A nanobody against holo-[acyl-carrier-protein] synthase, one swap at a time

How do you grip a surface where greasy patches sit right beside charges? This largely helical site on bacterial holo-[acyl-carrier-protein] synthase mixes leucines and prolines with glutamates and arginines. A binder has to cover the nonpolar parts while leaving the charged groups either a partner or access to water.

The target sequence: MIIGTGIDLVDIPRFERTLERTPRLLQRLFAPSERTLRLASLAARYAAKEALIKALGGSDGVHWTEIEIASEPSGRPVFVLSGSTAAVVAERGITSLHLSMSHDAGLATAFVVAEGAPL

The starting nanobody: QVQLVESGGGLVQPGGSLRLSCAASGFTLKEYLMTWVRQAPGKGPEWIATIFWRGKTDYADSTKGRFTISRDNAKNTLYLQMTSLKPEDTALYYCARGFSVDFDEGNSPYRGPGTQVTVSS

Predicted starting complex, target first:
Amino acid sequence: MIIGTGIDLVDIPRFERTLERTPRLLQRLFAPSERTLRLASLAARYAAKEALIKALGGSDGVHWTEIEIASEPSGRPVFVLSGSTAAVVAERGITSLHLSMSHDAGLATAFVVAEGAPL
Amino acid sequence: QVQLVESGGGLVQPGGSLRLSCAASGFTLKEYLMTWVRQAPGKGPEWIATIFWRGKTDYADSTKGRFTISRDNAKNTLYLQMTSLKPEDTALYYCARGFSVDFDEGNSPYRGPGTQVTVSS
Repeated sequence: MIIGTGIDLVDIPRFERTLERTPRLLQRLFAPSERTLRLASLAARYAAKEALIKALGGSDGVHWTEIEIASEPSGRPVFVLSGSTAAVVAERGITSLHLSMSHDAGLATAFVVAEGAPL
Repeated sequence: QVQLVESGGGLVQPGGSLRLSCAASGFTLKEYLMTWVRQAPGKGPEWIATIFWRGKTDYADSTKGRFTISRDNAKNTLYLQMTSLKPEDTALYYCARGFSVDFDEGNSPYRGPGTQVTVSS
């Protein structure tokens, strides 16, 4: 059963300007290891994290640095959650998260489907 | 293979100037945030400056106005121009890929071995 969905679209040049104006956002949104990534990868991860929060229906108990994105052997992106963020997902009755990501024409996008059983 | 190699350190008198270089290979420098960090003997790492993807710069208060971070994208090389050097600027200076404002951990996986700067009479 679908519990929620989320989509986000990020203008990469605008995302870049926002981070340059407010460098402290890098610390709030990304783990130290993520801050070594190129701009396009940061924008895609931002879109994925926003889309997850939309699929959850809110950000209460969610910490952005607890949301990691890894790859399956096929190259498909997957969420790896920890801490209070993992607990929030479990409390919502979510058993599966599906993530799709793309970027083209100066945009990064992500789409999230949360599946599970209503509690 | 990602590699960063610093050069341009040495012994300089107080009030002197040095220009440090960081040659990058295995990646395109302008696609990443790039940072200079220093570590004095017996102290933790100290963030000095960061250059952002479009060339905006940010500096630690201790070196603001004396140090300038820049890059040459054609040479894939990062620079730190240091002026008005003081004995307290004596440290190992290294470049790192990424943003290191909270450099408590000292754990950027992409850093060079560093170049020694010694400011002394």

All structures and binding changes here are computed from modelled interfaces, not measured. Residues are numbered sequentially along each chain, without an antibody numbering scheme. Every mutant is built on the best design so far and compared with it.

Is F52L deleterious to binding? Yes, it is predicted to be. In the nanobody's CDR2 loop, F52 rests against target E20 and P23. Leucine is still greasy but lacks the broad ring, which may be what this surface needs. The mutant cannot be placed reliably on the target, so its contacts are unknown. F52 stays.

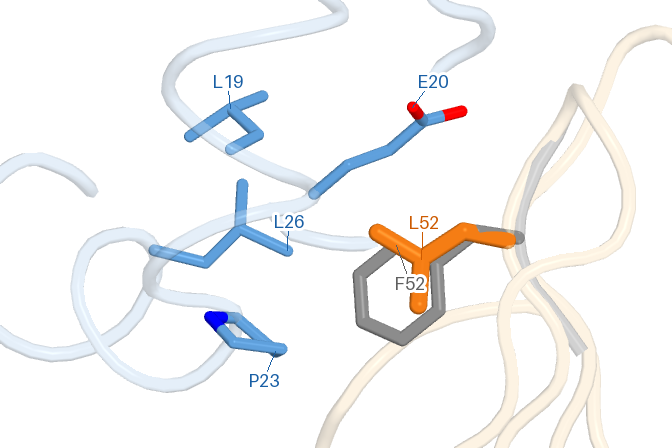
F52L beside target L19, E20, P23 and L26, with the old side chain in gray, the new one in orange and target residues in blue. These views use one predicted model apiece and draw its polar contacts as dashes; the description keeps to bonds found in a majority of the models.

What is the effect of F99Y? Favourable: predicted binding improves, and the swap carries forward. This CDR3 residue keeps its contacts with target P23 and L26, reaches Q27 and gains a backbone-to-backbone hydrogen bond with R35. A ring with a polar tip plausibly suits this border between greasy and polar surface, although the backbone bond does not use the hydroxyl.

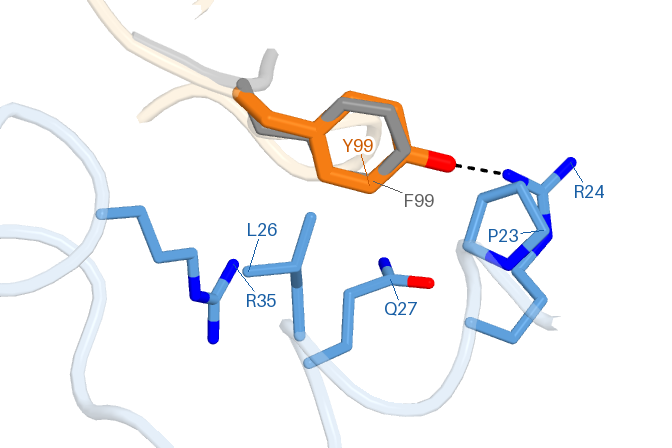
F99Y among target P23, R24, L26, Q27 and R35.

Keep, cut or indifferent on R54Y+K56R? Cut; modelled binding is far worse. In CDR2, R54 forms a salt bridge with target E16, despite the like charge of target R17 nearby, and K56 hydrogen-bonds to the backbone of target E20. Losing the bridge could be costly, but with paired swaps and no dependable pose, neither can be singled out.

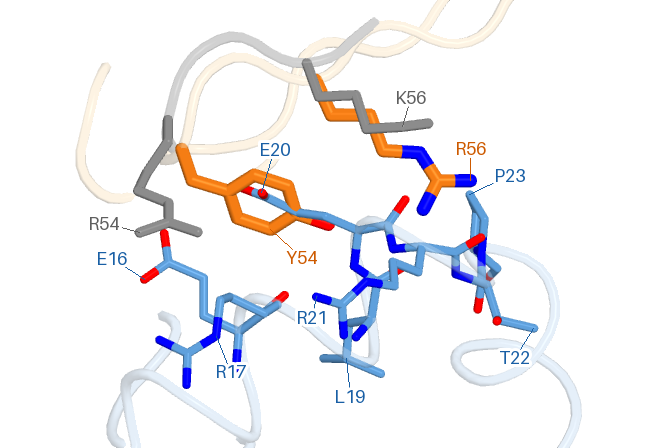
R54Y+K56R laid onto the earlier design's pose, near target E16, R17 and E20.

Does S100V strengthen, weaken or preserve binding? It strengthens it, by this estimate, and is kept. Neither serine nor valine makes lasting contact with the target from this CDR3 position, and binder Y110 loses touch with target T36. The contacts do not explain the gain.

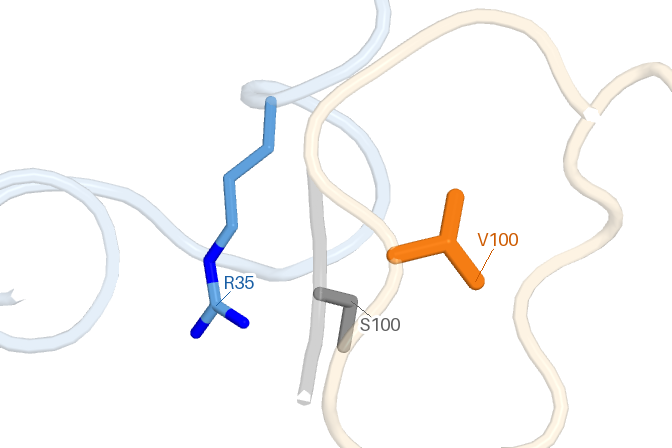
S100V with target R35.

Does the reversal Y99F harm binding? Yes, in the prediction, so tyrosine stays. Phenylalanine still meets target P23, L26 and Q27, and here it also holds the backbone bond to R35. What disappears is the packing against R35, suggesting that the hydroxyl helps the ring fit this edge of the site.

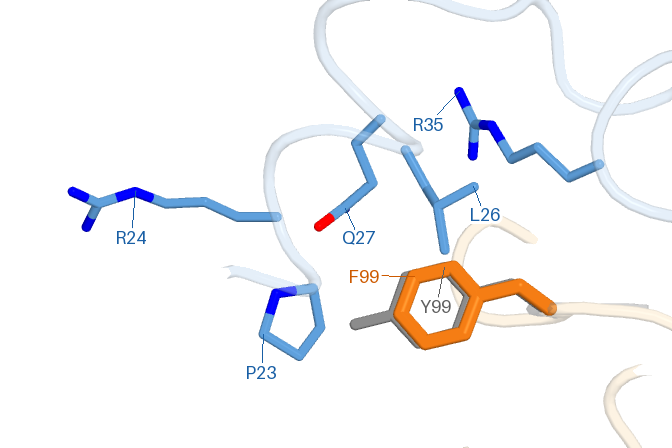
Y99F among target P23, L26, Q27 and R35.

How does Y99P affect binding? Very unfavourably: computed binding suffers badly. Proline touches target L26 and R35 but gives up P23, Q27 and the backbone bond. It has neither an aromatic ring nor a backbone NH, and both may matter. Binder R54 gains salt bridges to target E16 and E20, without rescuing the mutant.

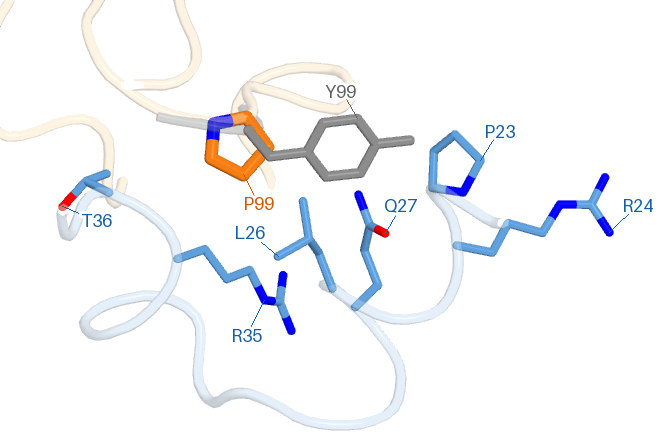
Y99P among target P23, L26, Q27, R35 and T36.

What is the call on K56G? Cut; predicted binding worsens. Lysine lies against target E20 and bonds to its backbone, whereas glycine only grazes it. That loss seems to outweigh new contacts from binder F52 to target L19 and from binder D58 to target P23.

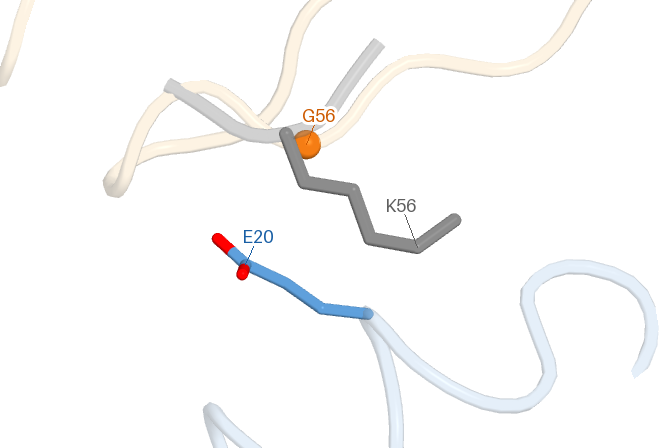
K56G beside target E20.

Is binding stronger, weaker or unchanged with L29F? Stronger, as modelled, and F29 joins the best design so far. This CDR1 position has no stable target contact before or after, so the effect is probably indirect. Binder E31, F52 and D58 pick up target R38, L19 and P23 respectively, and binder R54 no longer sits near the like charge of target R17. In exchange, binder K56 loses its bond to target E20, and Y99 its packing on target R35.

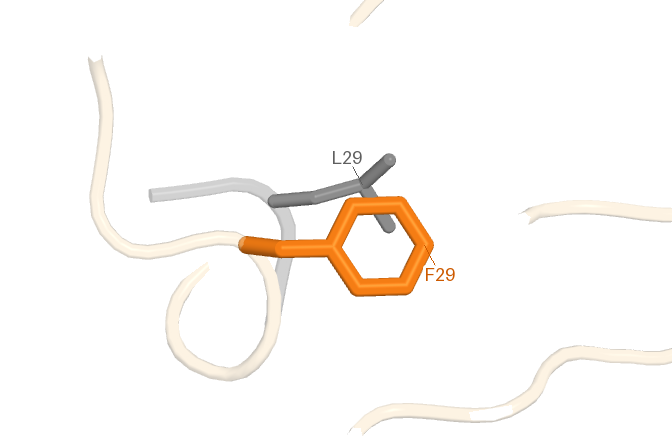
L29F, with no target residue close enough to draw.

Is D58F deleterious? Yes, binding is expected to drop, so D58 stays. This CDR2 aspartate touches target P23 and forms a salt bridge with R24. Phenylalanine retains only P23. Binder F52 and Y99 gain some packing, but apparently too little to replace the charge pair.

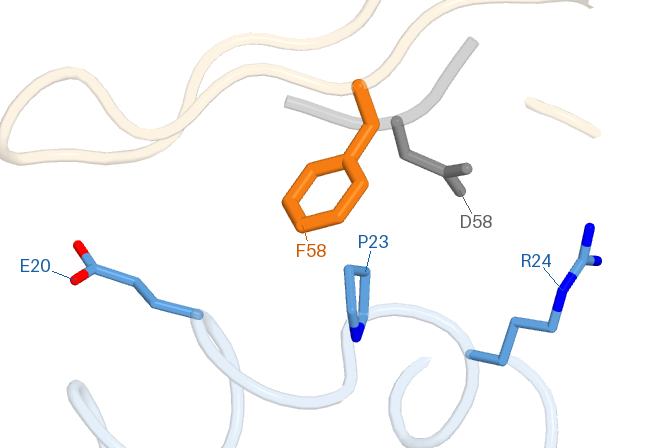
D58F near target E20, P23 and R24.

What does K56S do to binding? Predicted binding improves, and serine is adopted. By now lysine merely leans on target E20. Serine keeps that contact and adds hydrogen bonds involving the backbones and side chains of both residues. A short hydroxyl seems to suit this glutamate better than a long, flexible positive charge. Elsewhere, binder L33 meets target L26, while binder D58 leaves target P23.

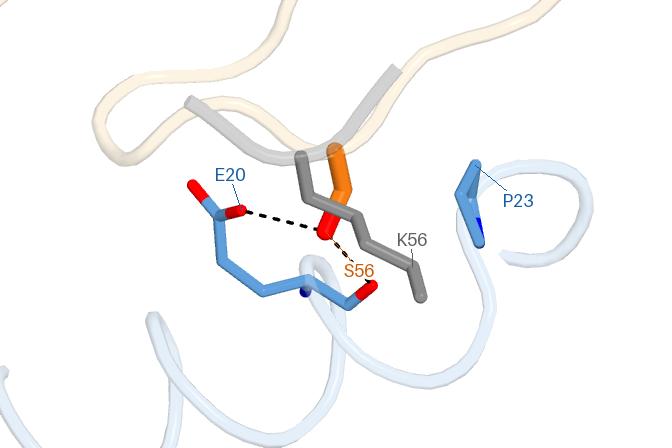
K56S beside target E20 and P23.

Keep or cut S56G? Cut; computed binding falls. Glycine retains the hydrogen bond from its own backbone to target E20 but loses the other bonds and the packing. This suggests that serine contributes through its hydroxyl, and that being small is not enough.

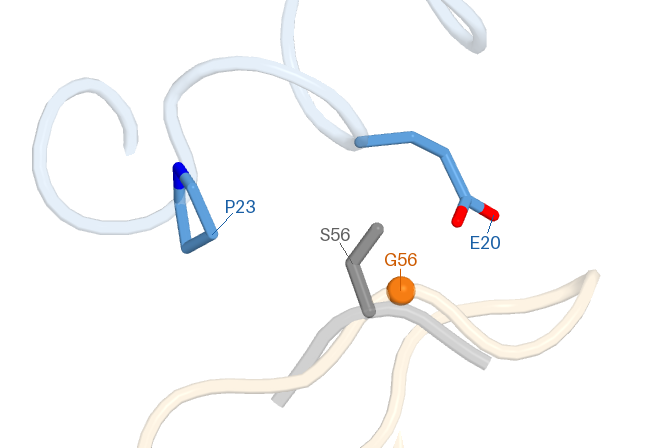
S56G beside target E20 and P23.

Does G98A strengthen, weaken or preserve binding? It weakens it greatly, by this estimate. Both residues only brush target R35 and T36, yet the pose shifts, and neighbouring binder Y99 loses its hydrogen bond and packing with target Q27. Glycine may allow CDR3 a shape or a close approach that even a methyl group disturbs.

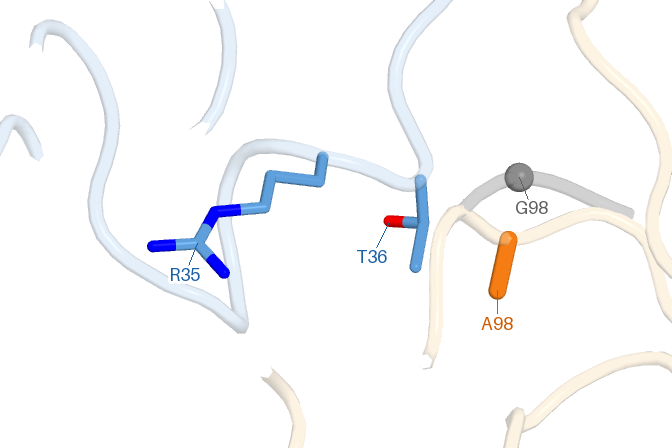
G98A beside target R35 and T36.

Does L33I+Y59W harm binding? No; it is predicted to help, and both swaps carry forward. In CDR1, isoleucine touches target L26 as leucine does. In CDR2, Y59 has no persistent contact, while W59 hydrogen-bonds to target R24 through its backbone. That bond may contribute, but the swaps arrive together and neither can claim the credit.

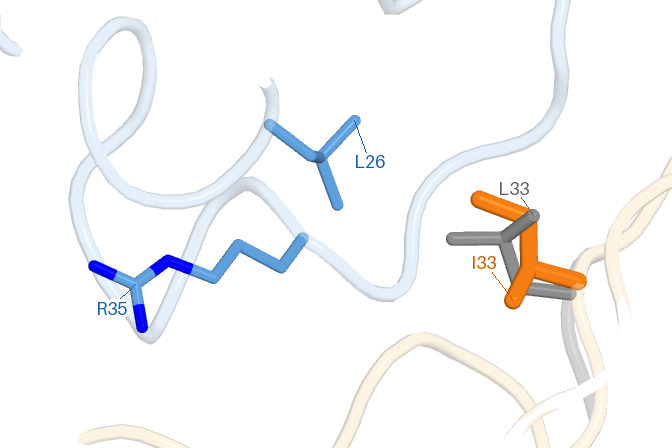
L33I near target L26 and R35.

What is the effect of T57V? Neutral: modelled binding is about the same, and T57 stays. Threonine only skims target P23, and the similarly shaped valine makes no steady contact. The hydroxyl at this CDR2 position appears to add little.

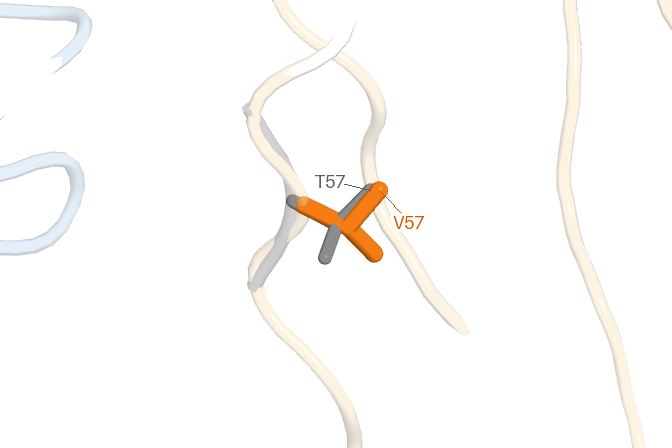
T57V, with no target residue near enough to show.

Keep, cut or indifferent on G55N? Indifferent; predicted binding is essentially flat, so the swap is not adopted. Either residue sits at the fringe of target E20, and the added amide finds no bonding partner on the target. Binder I33 loses contact with target L26 at no evident cost.

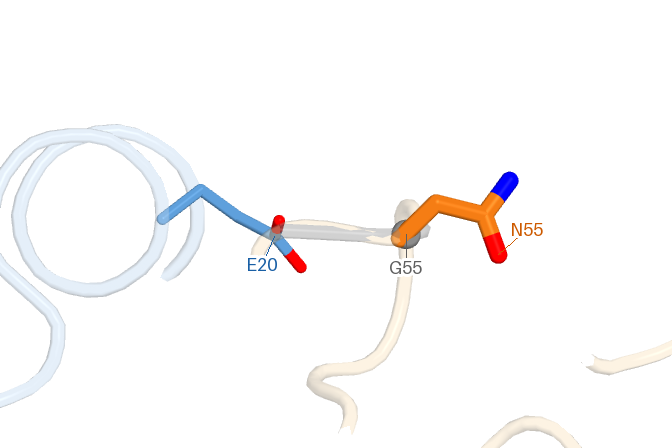
G55N beside target E20.

Does Y99D leave binding stronger, weaker or the same? Weaker, as computed. Aspartate preserves the hydrogen bonds to target Q27 and the R35 backbone, but packs only against L26. Binder D102 gains contact with target P32 and a salt bridge to R35, yet these seem not to make up for the missing ring.

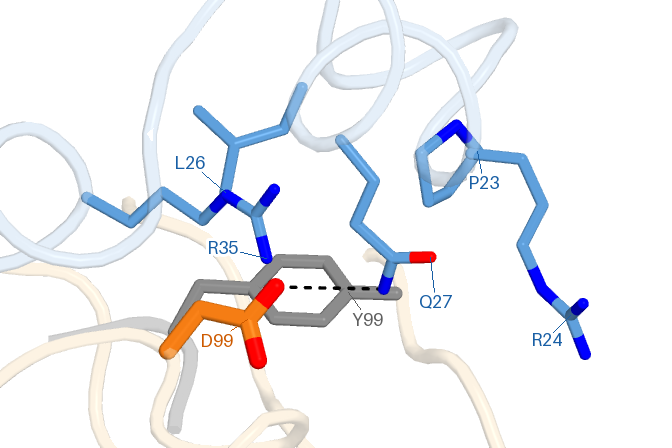
Y99D among target P23, L26, Q27 and R35.

Is Y32L deleterious? Yes, according to the prediction. In CDR1, tyrosine spans target loop residues L37 and R38, while leucine reaches only R38. Binder I33 also parts from target L26. The larger, flatter side chain probably covers this loop better, and Y32 stays.

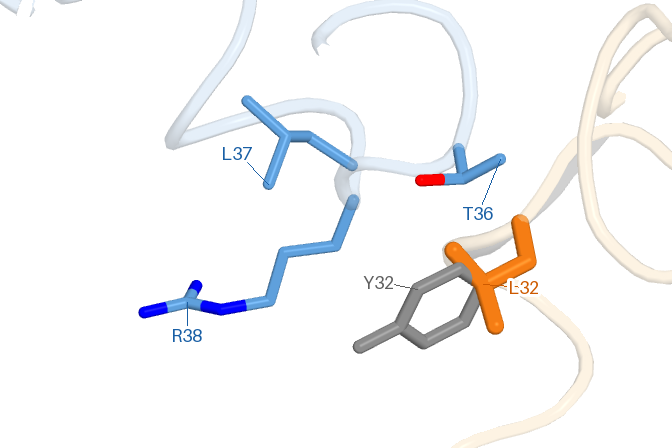
Y32L beside target T36, L37 and R38.

How does G98Y affect binding? Very unfavourably: predicted binding drops sharply. Glycine lies just at the edge of target R35 and T36, and the tyrosine mutant yields no trustworthy pose to compare. Taken with alanine, it suggests that this position has little tolerance for a side chain.

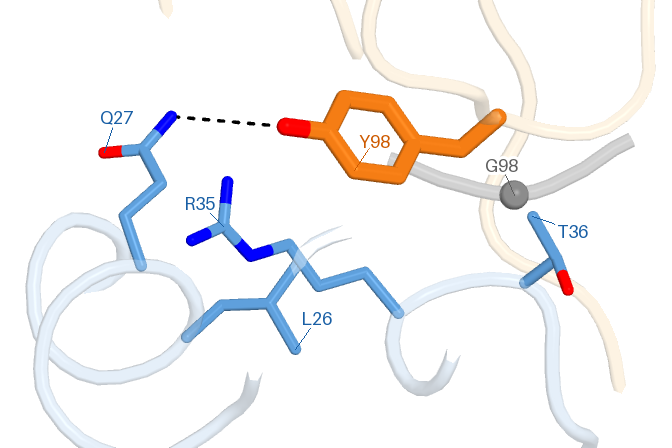
G98Y near target L26, Q27, R35 and T36.

The best design overall carries L29F+L33I+K56S+Y59W+F99Y+S100V. It is predicted to bind far better than the start, and its interface is modelled with confidence.

Its sequence: QVQLVESGGGLVQPGGSLRLSCAASGFTFKEYIMTWVRQAPGKGPEWIATIFWRGSTDWADSTKGRFTISRDNAKNTLYLQMTSLKPEDTALYYCARGYVVDFDEGNSPYRGPGTQVTVSS

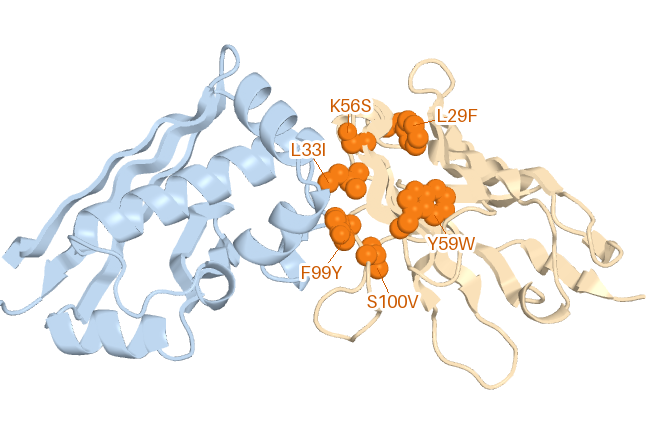
The final complex, with the target in pale blue, the binder in pale orange and side chains that differ from the start as orange spheres.

So what does this target want? The predictions favour aromatic rings over its nonpolar patches: binder F52 against target L19, P23 and L26, and binder Y32 along target L37 and R38. At binder position 99, tyrosine beats phenylalanine, aspartate and proline, combining packing on target L26, Q27 and R35 with hydrogen bonds to Q27 and the R35 backbone. Binder W53 covers target L19, L39 and L42, and binder E31 pairs backbones with target L39, though no mutant tests either position.

Around those rings, the predictions favour matched polar partners: binder R54 for target E16, binder D58 for target R24, and the small hydroxyl of binder S56 for target E20. They also favour F29 and V100 in the binder, probably indirectly, and I33 with W59 as a pair. Binder positions 55 and 57 tolerate the swaps tried. The changes to avoid, by these estimates, are trading away the contacting rings, replacing salt-bridging residues with aromatics, stripping position 56 down to glycine, and adding a side chain at G98.